User: How does this starting minibinder sit on its target, a carbohydrate binding domain-containing protein from Hymenobacter?

Target: MLPLSVFRPAGAALLLGLTACSTAPATEETGHRVTYNDFEAVDGWGPAVPSLTTEKAHSGRFAVKVDNAVEYSLGYANLLGKASTARMRKLTVRGWARREGPDGSATLVVQVTDPAQGNQQLYWEPLHFAEQVKTPGQWEQISKEYTLPAGLQASHELKVYLWRNSAAQPAYLDDLTITAE

Starting design: SKKLEELIERIEKMPKPEELFEVADEVAELAKEDPKNLIRVMSAYHKRLNLPPEEFREIRKEFLEKLRKKLGQ

The two are predicted to dock like this:
């Protein structure tokens, strides 16, 4: 009876699973929607669950928050080839944002890396809440277009998340939509 | 400004994350001139290190606390 353990001794590396579990297949609104999240059902979105909050929401009961205790929100992560059936040249990120005060800024980050090359960074561009959210204490729409560089491949990974950056007061994001062209 | 662009370049070439503290006074001066400068500096640091969410979190937290004291916040 078996088992020869087939296999491999332990001289091997430790499995530290960084499980960036993104299971959001592309949602095709007019053929271009990558994802939508109103944060009411976040199963399969990234690891920063402490960012989920009921303190403030634009829609429903939940939004994501960054503050002195929670530096990063739940994030979208997926391979480019899984996020869209078409090659993505341009992303548009839209959402609703709220700042609790005017000092510093939270920053939404759009990032592309190559996991096969040690997570080499191929693209990094921001959306700063201080530039688009004018009145603290109110929900305001944010929107930015991102032109992706030529030569990105289906095996590269897209990440989109809210980062506290320098914000001195809490910041919130809700109803995030990513579309691609 | 020229001072901001030079600082961003130094941060982008920074070999070790703790060297950020060596520029704390310069960052504070630039932030007093224009608060938007802090946003760019912290973004340059984040971009430079290609940070996973938890890596170097304590260094970033300590640096922001130091800056807030220098800025009177």
């Amino acid at each position: 009876m078996l088992p020869l353990s087939v296999f491999r001794p332990a001289g091997a590396a430790l499995l530290l699973g960084l499980t960036a579990c993104s299971t959001a297949p592309a949602t095709e609104e007019t053929g271009h929607r990558v994802t939508y999240n109103d944060f009411e059902a976040v199963d399969g979105w990234g690891p920063a669950v402490p960012s989920l909050t009921t303190e403030k929401a634009h829609s429903g009961r939940f939004a994501v928050k960054v503050d002195n205790a929670v530096e990063y929100s739940l994030g979208y992560a997926n391979l480019l080839g899984k996020a869209s059936t078409a090659r993505m040249r341009k992303l548009t990120v839209r959402g609703w944002a709220r700042r609790e005060g005017p000092d510093g800024s939270a920053t939404l980050v759009v990032q592309v890396t190559d996991p096969a090359q040690g997570n080499q960074q191929l693209y990094w561009e921001p959306l700063h809440f201080a530039e688009q959210v004018k009145t603290p204490g109110q929900w305001e729409q944010i929107s930015k277009e991102y032109t992706l560089p030529a030569g990105l491949q289906a095996s590269h990974e897209l990440k989109v998340y809210l980062w506290r950056n320098s914000a001195a007061q809490p910041a919130y994001l809700d109803d995030l939509t990513i579309t691609a062209e | 400004s020229k001072k901001l662009e030079e600082l961003i370049e130094r941060i982008e070439k920074m070999p070790k994350p703790e060297e950020l503290f060596e520029v704390a006074d310069e960052v504070a001066e630039l932030a007093k001139e224009d608060p938007k400068n802090l946003i760019r500096v912290m973004s340059a640091y984040h971009k430079r290190l290609n940070l996973p969410p938890e890596e170097f979190r304590e260094i970033r937290k300590e640096f922001l606390e130091k800056l807030r004291k220098k800025l009177g916040q």

Expert: Mainly through helix 3. Binder L38 rests against target S166, and I39 against target S105 and H128. S43, H46 and K47 gather around target W124, with H46 also reaching target Y72 and W163. From helix 4, P53 touches target Y72.

All structures and binding changes here are predictions, not measurements. Each variant is compared with the baseline, the best design so far.

User: What does P53->M do?

Expert: It is predicted to be harmful. The proline lies against target Y72, but the methionine variant has no reliable pose, so contacts cannot explain the loss.

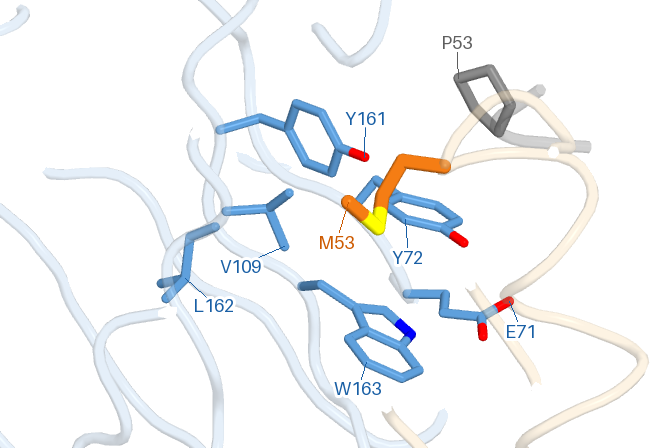
P53->M overlaid on the baseline pose near target Y72, Y161 and W163, with the old side chain gray, the new one orange and target residues blue. Each close-up shows one of several predicted models, with close polar atoms joined by dashes; the text goes by what most predictions agree on, which may be fewer bonds.

User: And R68->N?

Expert: This replacement is also predicted to be harmful. R68, in helix 4, sits near target R164, so removing a like charge might seem attractive. Yet the binder can no longer be placed with confidence, and the cause is unclear.

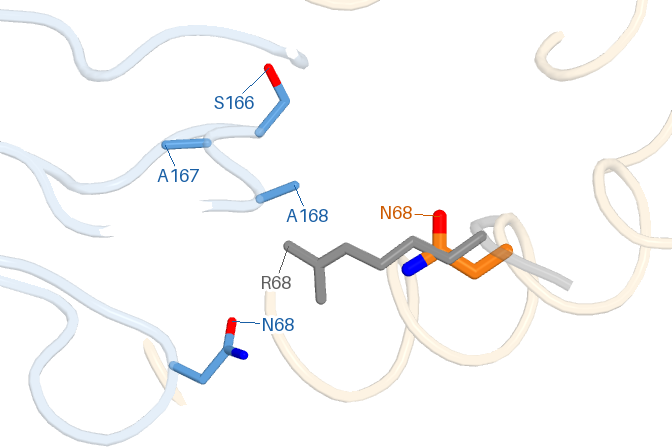
R68->N overlaid on the baseline pose near target S166, A167 and A168.

User: What about H46->S + R60->I?

Expert: The pair is predicted to be harmful. H46 hydrogen-bonds to target Y72 and W124 and nestles against W163, while R60 in helix 4 only grazes target Y72. No dependable pose emerges afterward. Serine may be too small to fill that aromatic patch, though neither replacement is tested alone.

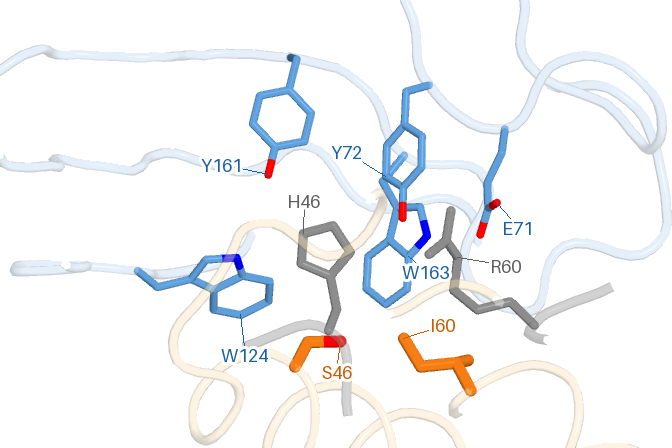
H46->S + R60->I with target E71, Y72, W124 and W163.

User: How does I39->S + P53->M fare?

Expert: It is predicted to be helpful and becomes the baseline. S39 keeps target S105, gives up H128 and adds a backbone hydrogen bond to N165, while M53 retains the contact with target Y72. The binder shifts: K36 meets target A130, and R40 and K47 form salt bridges with target E131 and E125, respectively. Since P53->M alone fares poorly, its effect seems to depend on context; perhaps the smaller serine allows a shift that accommodates it.

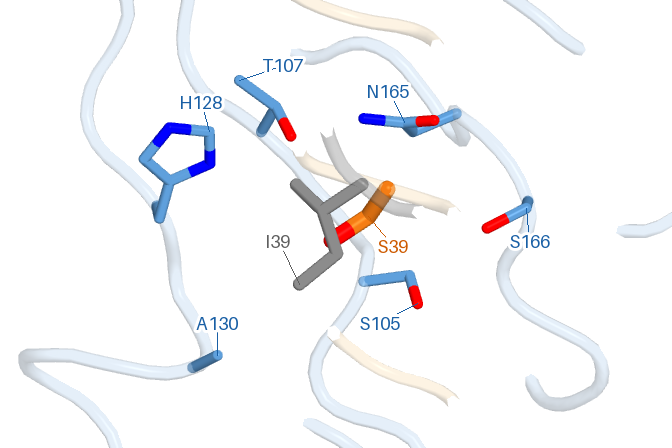
I39->S with target S105, H128 and N165.

User: What happens with K47->W?

Expert: That is predicted to be very harmful. The lysine lies along target W124, pairs with E125 and makes a backbone hydrogen bond to Q121. Tryptophan leaves the pose uncertain, plausibly because a bulky, neutral ring cannot stand in for a slender chain with a positive tip.

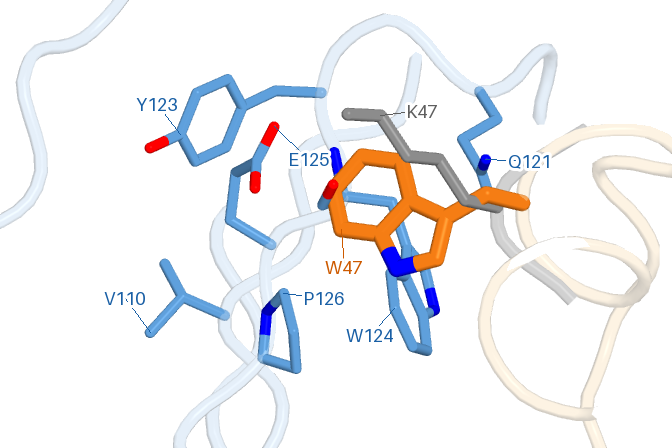
K47->W overlaid on the baseline pose near target Q121, W124 and E125.

User: And S39->P + R57->S?

Expert: Together they are predicted to be very helpful, and both carry forward. P39 regains target H128 while keeping S105 and the backbone hydrogen bond to N165. In helix 4, position 57 trades a salt bridge with target E71 for a hydrogen bond. Proline's compact ring may restore packing without isoleucine's bulk, but the credit belongs to the pair.

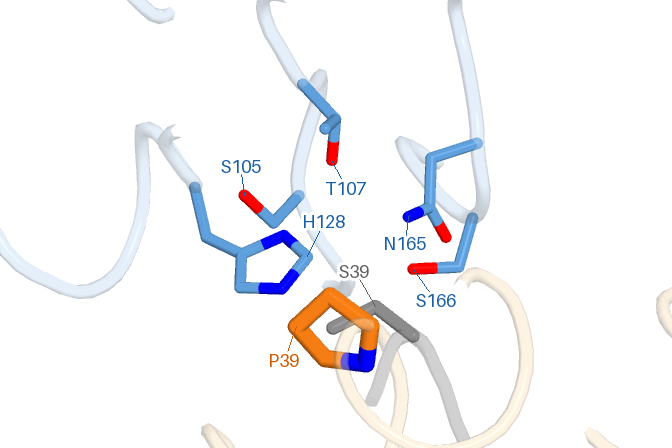
S39->P with target S105, H128 and N165.

User: What does P52->M do?

Expert: It is predicted to be very harmful. Neither residue at this loop position makes a lasting target contact, but the surroundings rearrange. Binder N50 and E54 gain hydrogen bonds to target Q121 as K47 loses its own, and M53 and S57 let go of target Y72 and E71. The rigid proline probably helps position the start of helix 4.

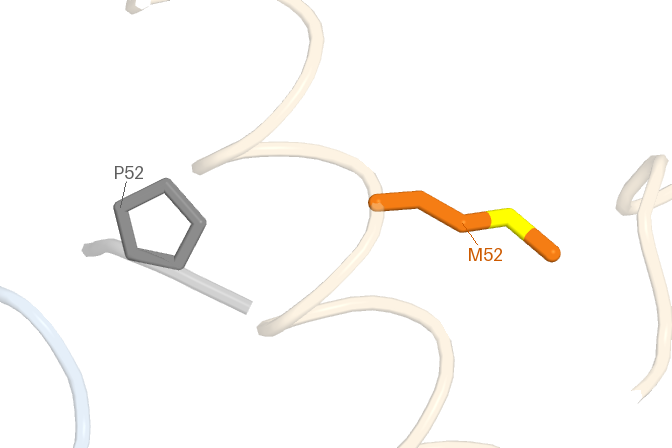
P52->M with the old binder overlaid on the new pose and no target residue close enough to draw.

User: How about L38->W + S57->D?

Expert: This variant is predicted to be harmful. W38 only brushes target S166, where leucine sits snugly, and D57 loses the hydrogen bond to target E71, just skimming Y72. The pose moves, separating binder P39 from target H128 and binder K36 from target E131. Tryptophan's bulk, repulsion between aspartate and target E71, or both could be responsible.

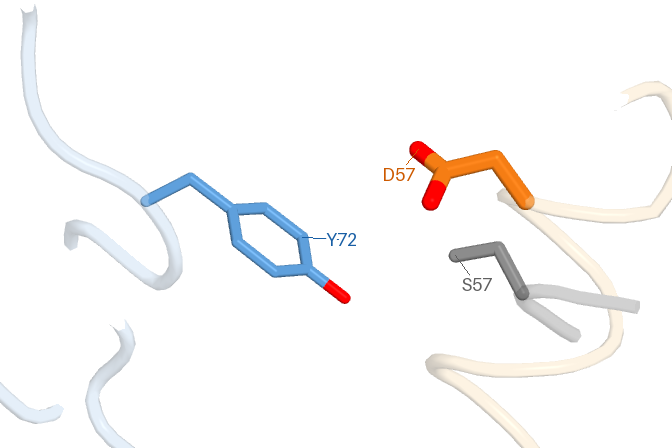
S57->D near target Y72, with the old binder overlaid on the new pose.

User: And R60->P?

Expert: It is predicted to be harmless, with no gain, so the baseline stays. In the baseline, R60 has a salt bridge to target E71 and a hydrogen bond to Y72. Proline loses both, and binder S57 also releases target E71. The contacts do not explain this tolerance, which is surprising because proline usually disturbs a helix.

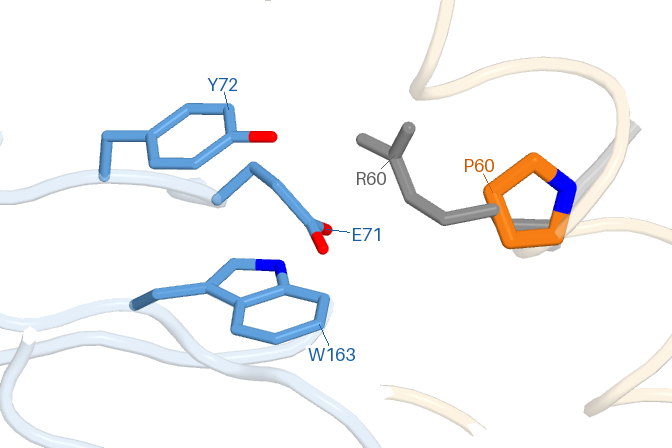
R60->P with target E71, Y72 and W163.

User: What about R60->K?

Expert: Lysine is predicted to be helpful and joins the baseline. It keeps the salt bridge to target E71, presses against E71 and N165, and hydrogen-bonds to the N165 backbone. Binder F56 also settles onto target W163. The new contacts apparently outweigh the nearby positive charge of target R164 and several losses, including hydrogen bonds to target Y72, E71 and S166.

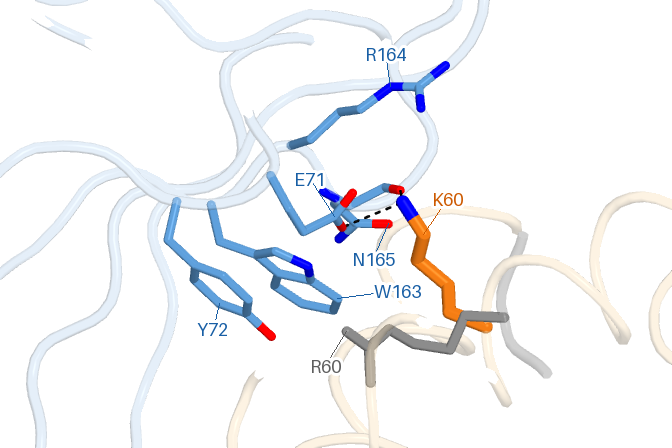
R60->K with target E71, Y72, R164 and N165.

User: How does F56->Q fare?

Expert: It is predicted to be very harmful. The phenylalanine in helix 4 leans on target W163, whereas glutamine finds no stable partner. Binder S43 also loses target P126, and K60 switches its hydrogen bond from target N165 to Y72. A flexible, polar amide is probably a poor substitute for a ring against tryptophan.

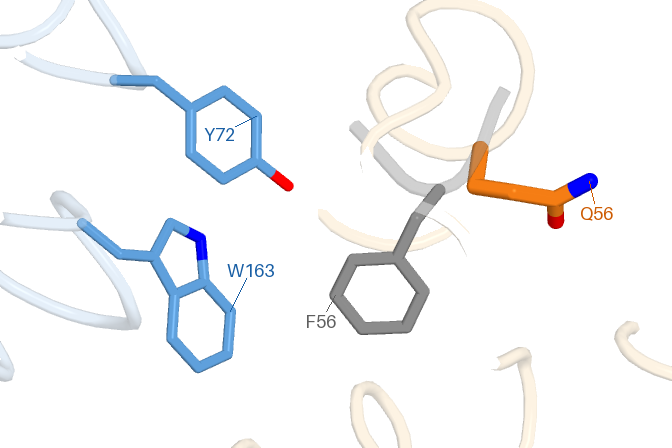
F56->Q with target Y72 and W163.

User: And K47->E?

Expert: Glutamate is predicted to be very harmful. It replaces the positive partner of target E125 with a like charge, and no trustworthy pose remains. Together with the tryptophan result, this suggests that the site favors a positive side chain that can also lie along target W124.

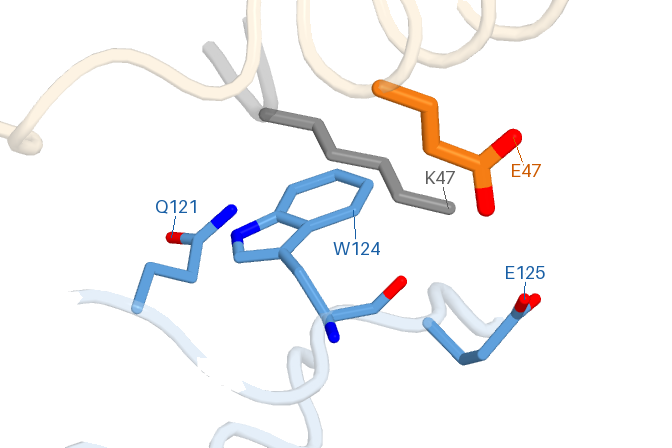
K47->E with target Q121, W124 and E125.

User: What comes of R40->N + L64->S?

Expert: The combination is predicted to be very harmful. In helix 3, position 40 exchanges its salt bridge with target E131 for a hydrogen bond to H128. In helix 4, position 64 loses its faint touch on target N165 and S166. Binder K36 also leaves target A130 and E131. Losing the charge pair may loosen that end of helix 3, but the two effects cannot be separated.

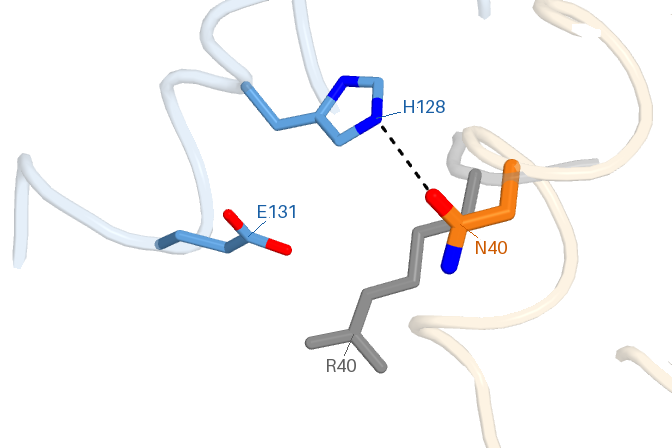
R40->N with target H128 and E131.

User: What about K36->R?

Expert: That swap is predicted to be harmless, and the baseline keeps lysine. Both side chains reach from helix 3 to target A130 and E131, so either long, positive residue seems to serve.

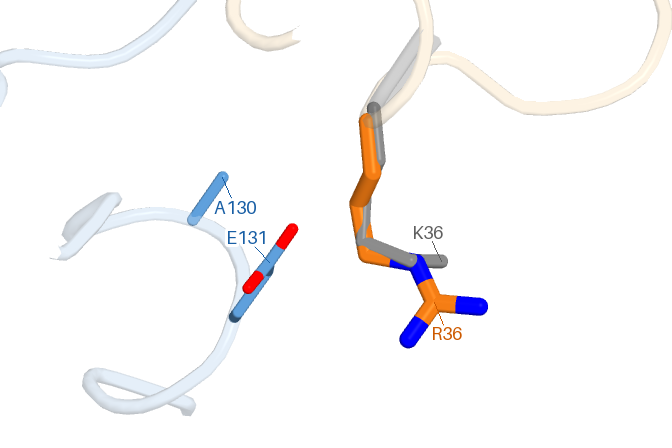
K36->R with target A130 and E131.

User: And P39->S + K60->M?

Expert: These are predicted to be harmful together. S39 holds target S105 and N165 but loses H128. Uncharged M60 keeps none of lysine's contacts with target E71 and N165, although binder S57 recovers its hydrogen bond to target E71. Either replacement could account for the decline.

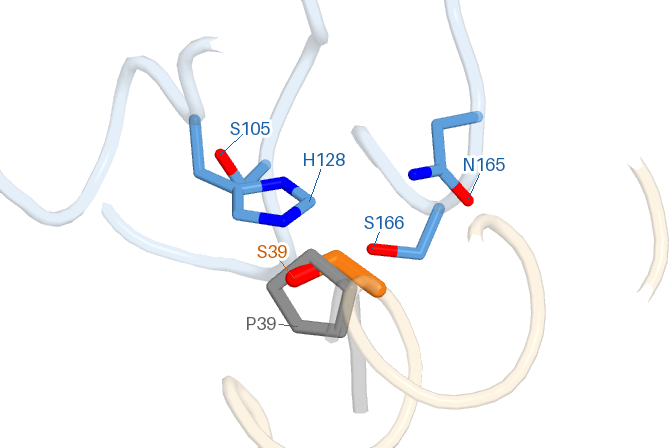
P39->S with target S105, H128 and N165.

User: Which design comes out best overall?

Expert: The one carrying I39->P + P53->M + R57->S + R60->K. It is predicted to bind far better than the start, with a confidently modelled interface.

Final design: SKKLEELIERIEKMPKPEELFEVADEVAELAKEDPKNLPRVMSAYHKRLNLPMEEFSEIKKEFLEKLRKKLGQ

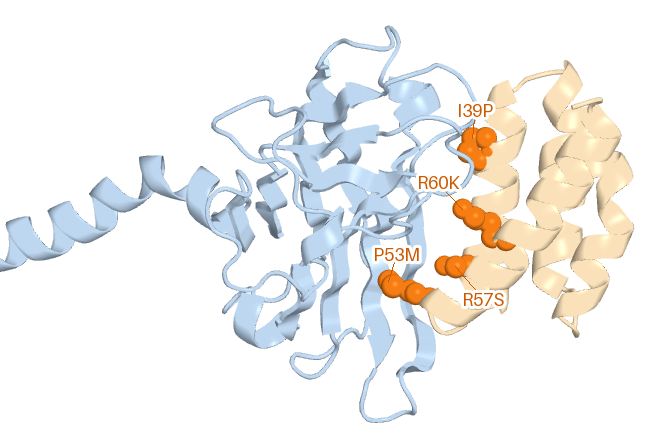
The final complex, with the target pale blue, the binder pale orange and side chains that differ from the start as orange spheres.

User: What does this target want from a binder?

Expert: The predictions favor covering the target's aromatic patch and pairing with the glutamates around it. Binder S43 and H46 cover target W124, an aromatic F56 meets target W163, and M53 lies on target Y72 and Y161, though that methionine is favored only in combination. Positive side chains suit the rim: K47 for target E125, R40 for target E131, lysine or arginine at 36, and lysine in preference to arginine at 60 for target E71 and N165. A compact P39 against target S105 and H128 also looks favorable, but its support, like that for R40 and S57, comes from paired replacements.

The predictions argue against tryptophan or a negative charge at binder position 47, a polar amide at 56 and, less certainly, bulk at 38, a small residue at 46 or an acid at 57. They also favor keeping binder P52 and R68, whose value is not obvious from their direct contacts.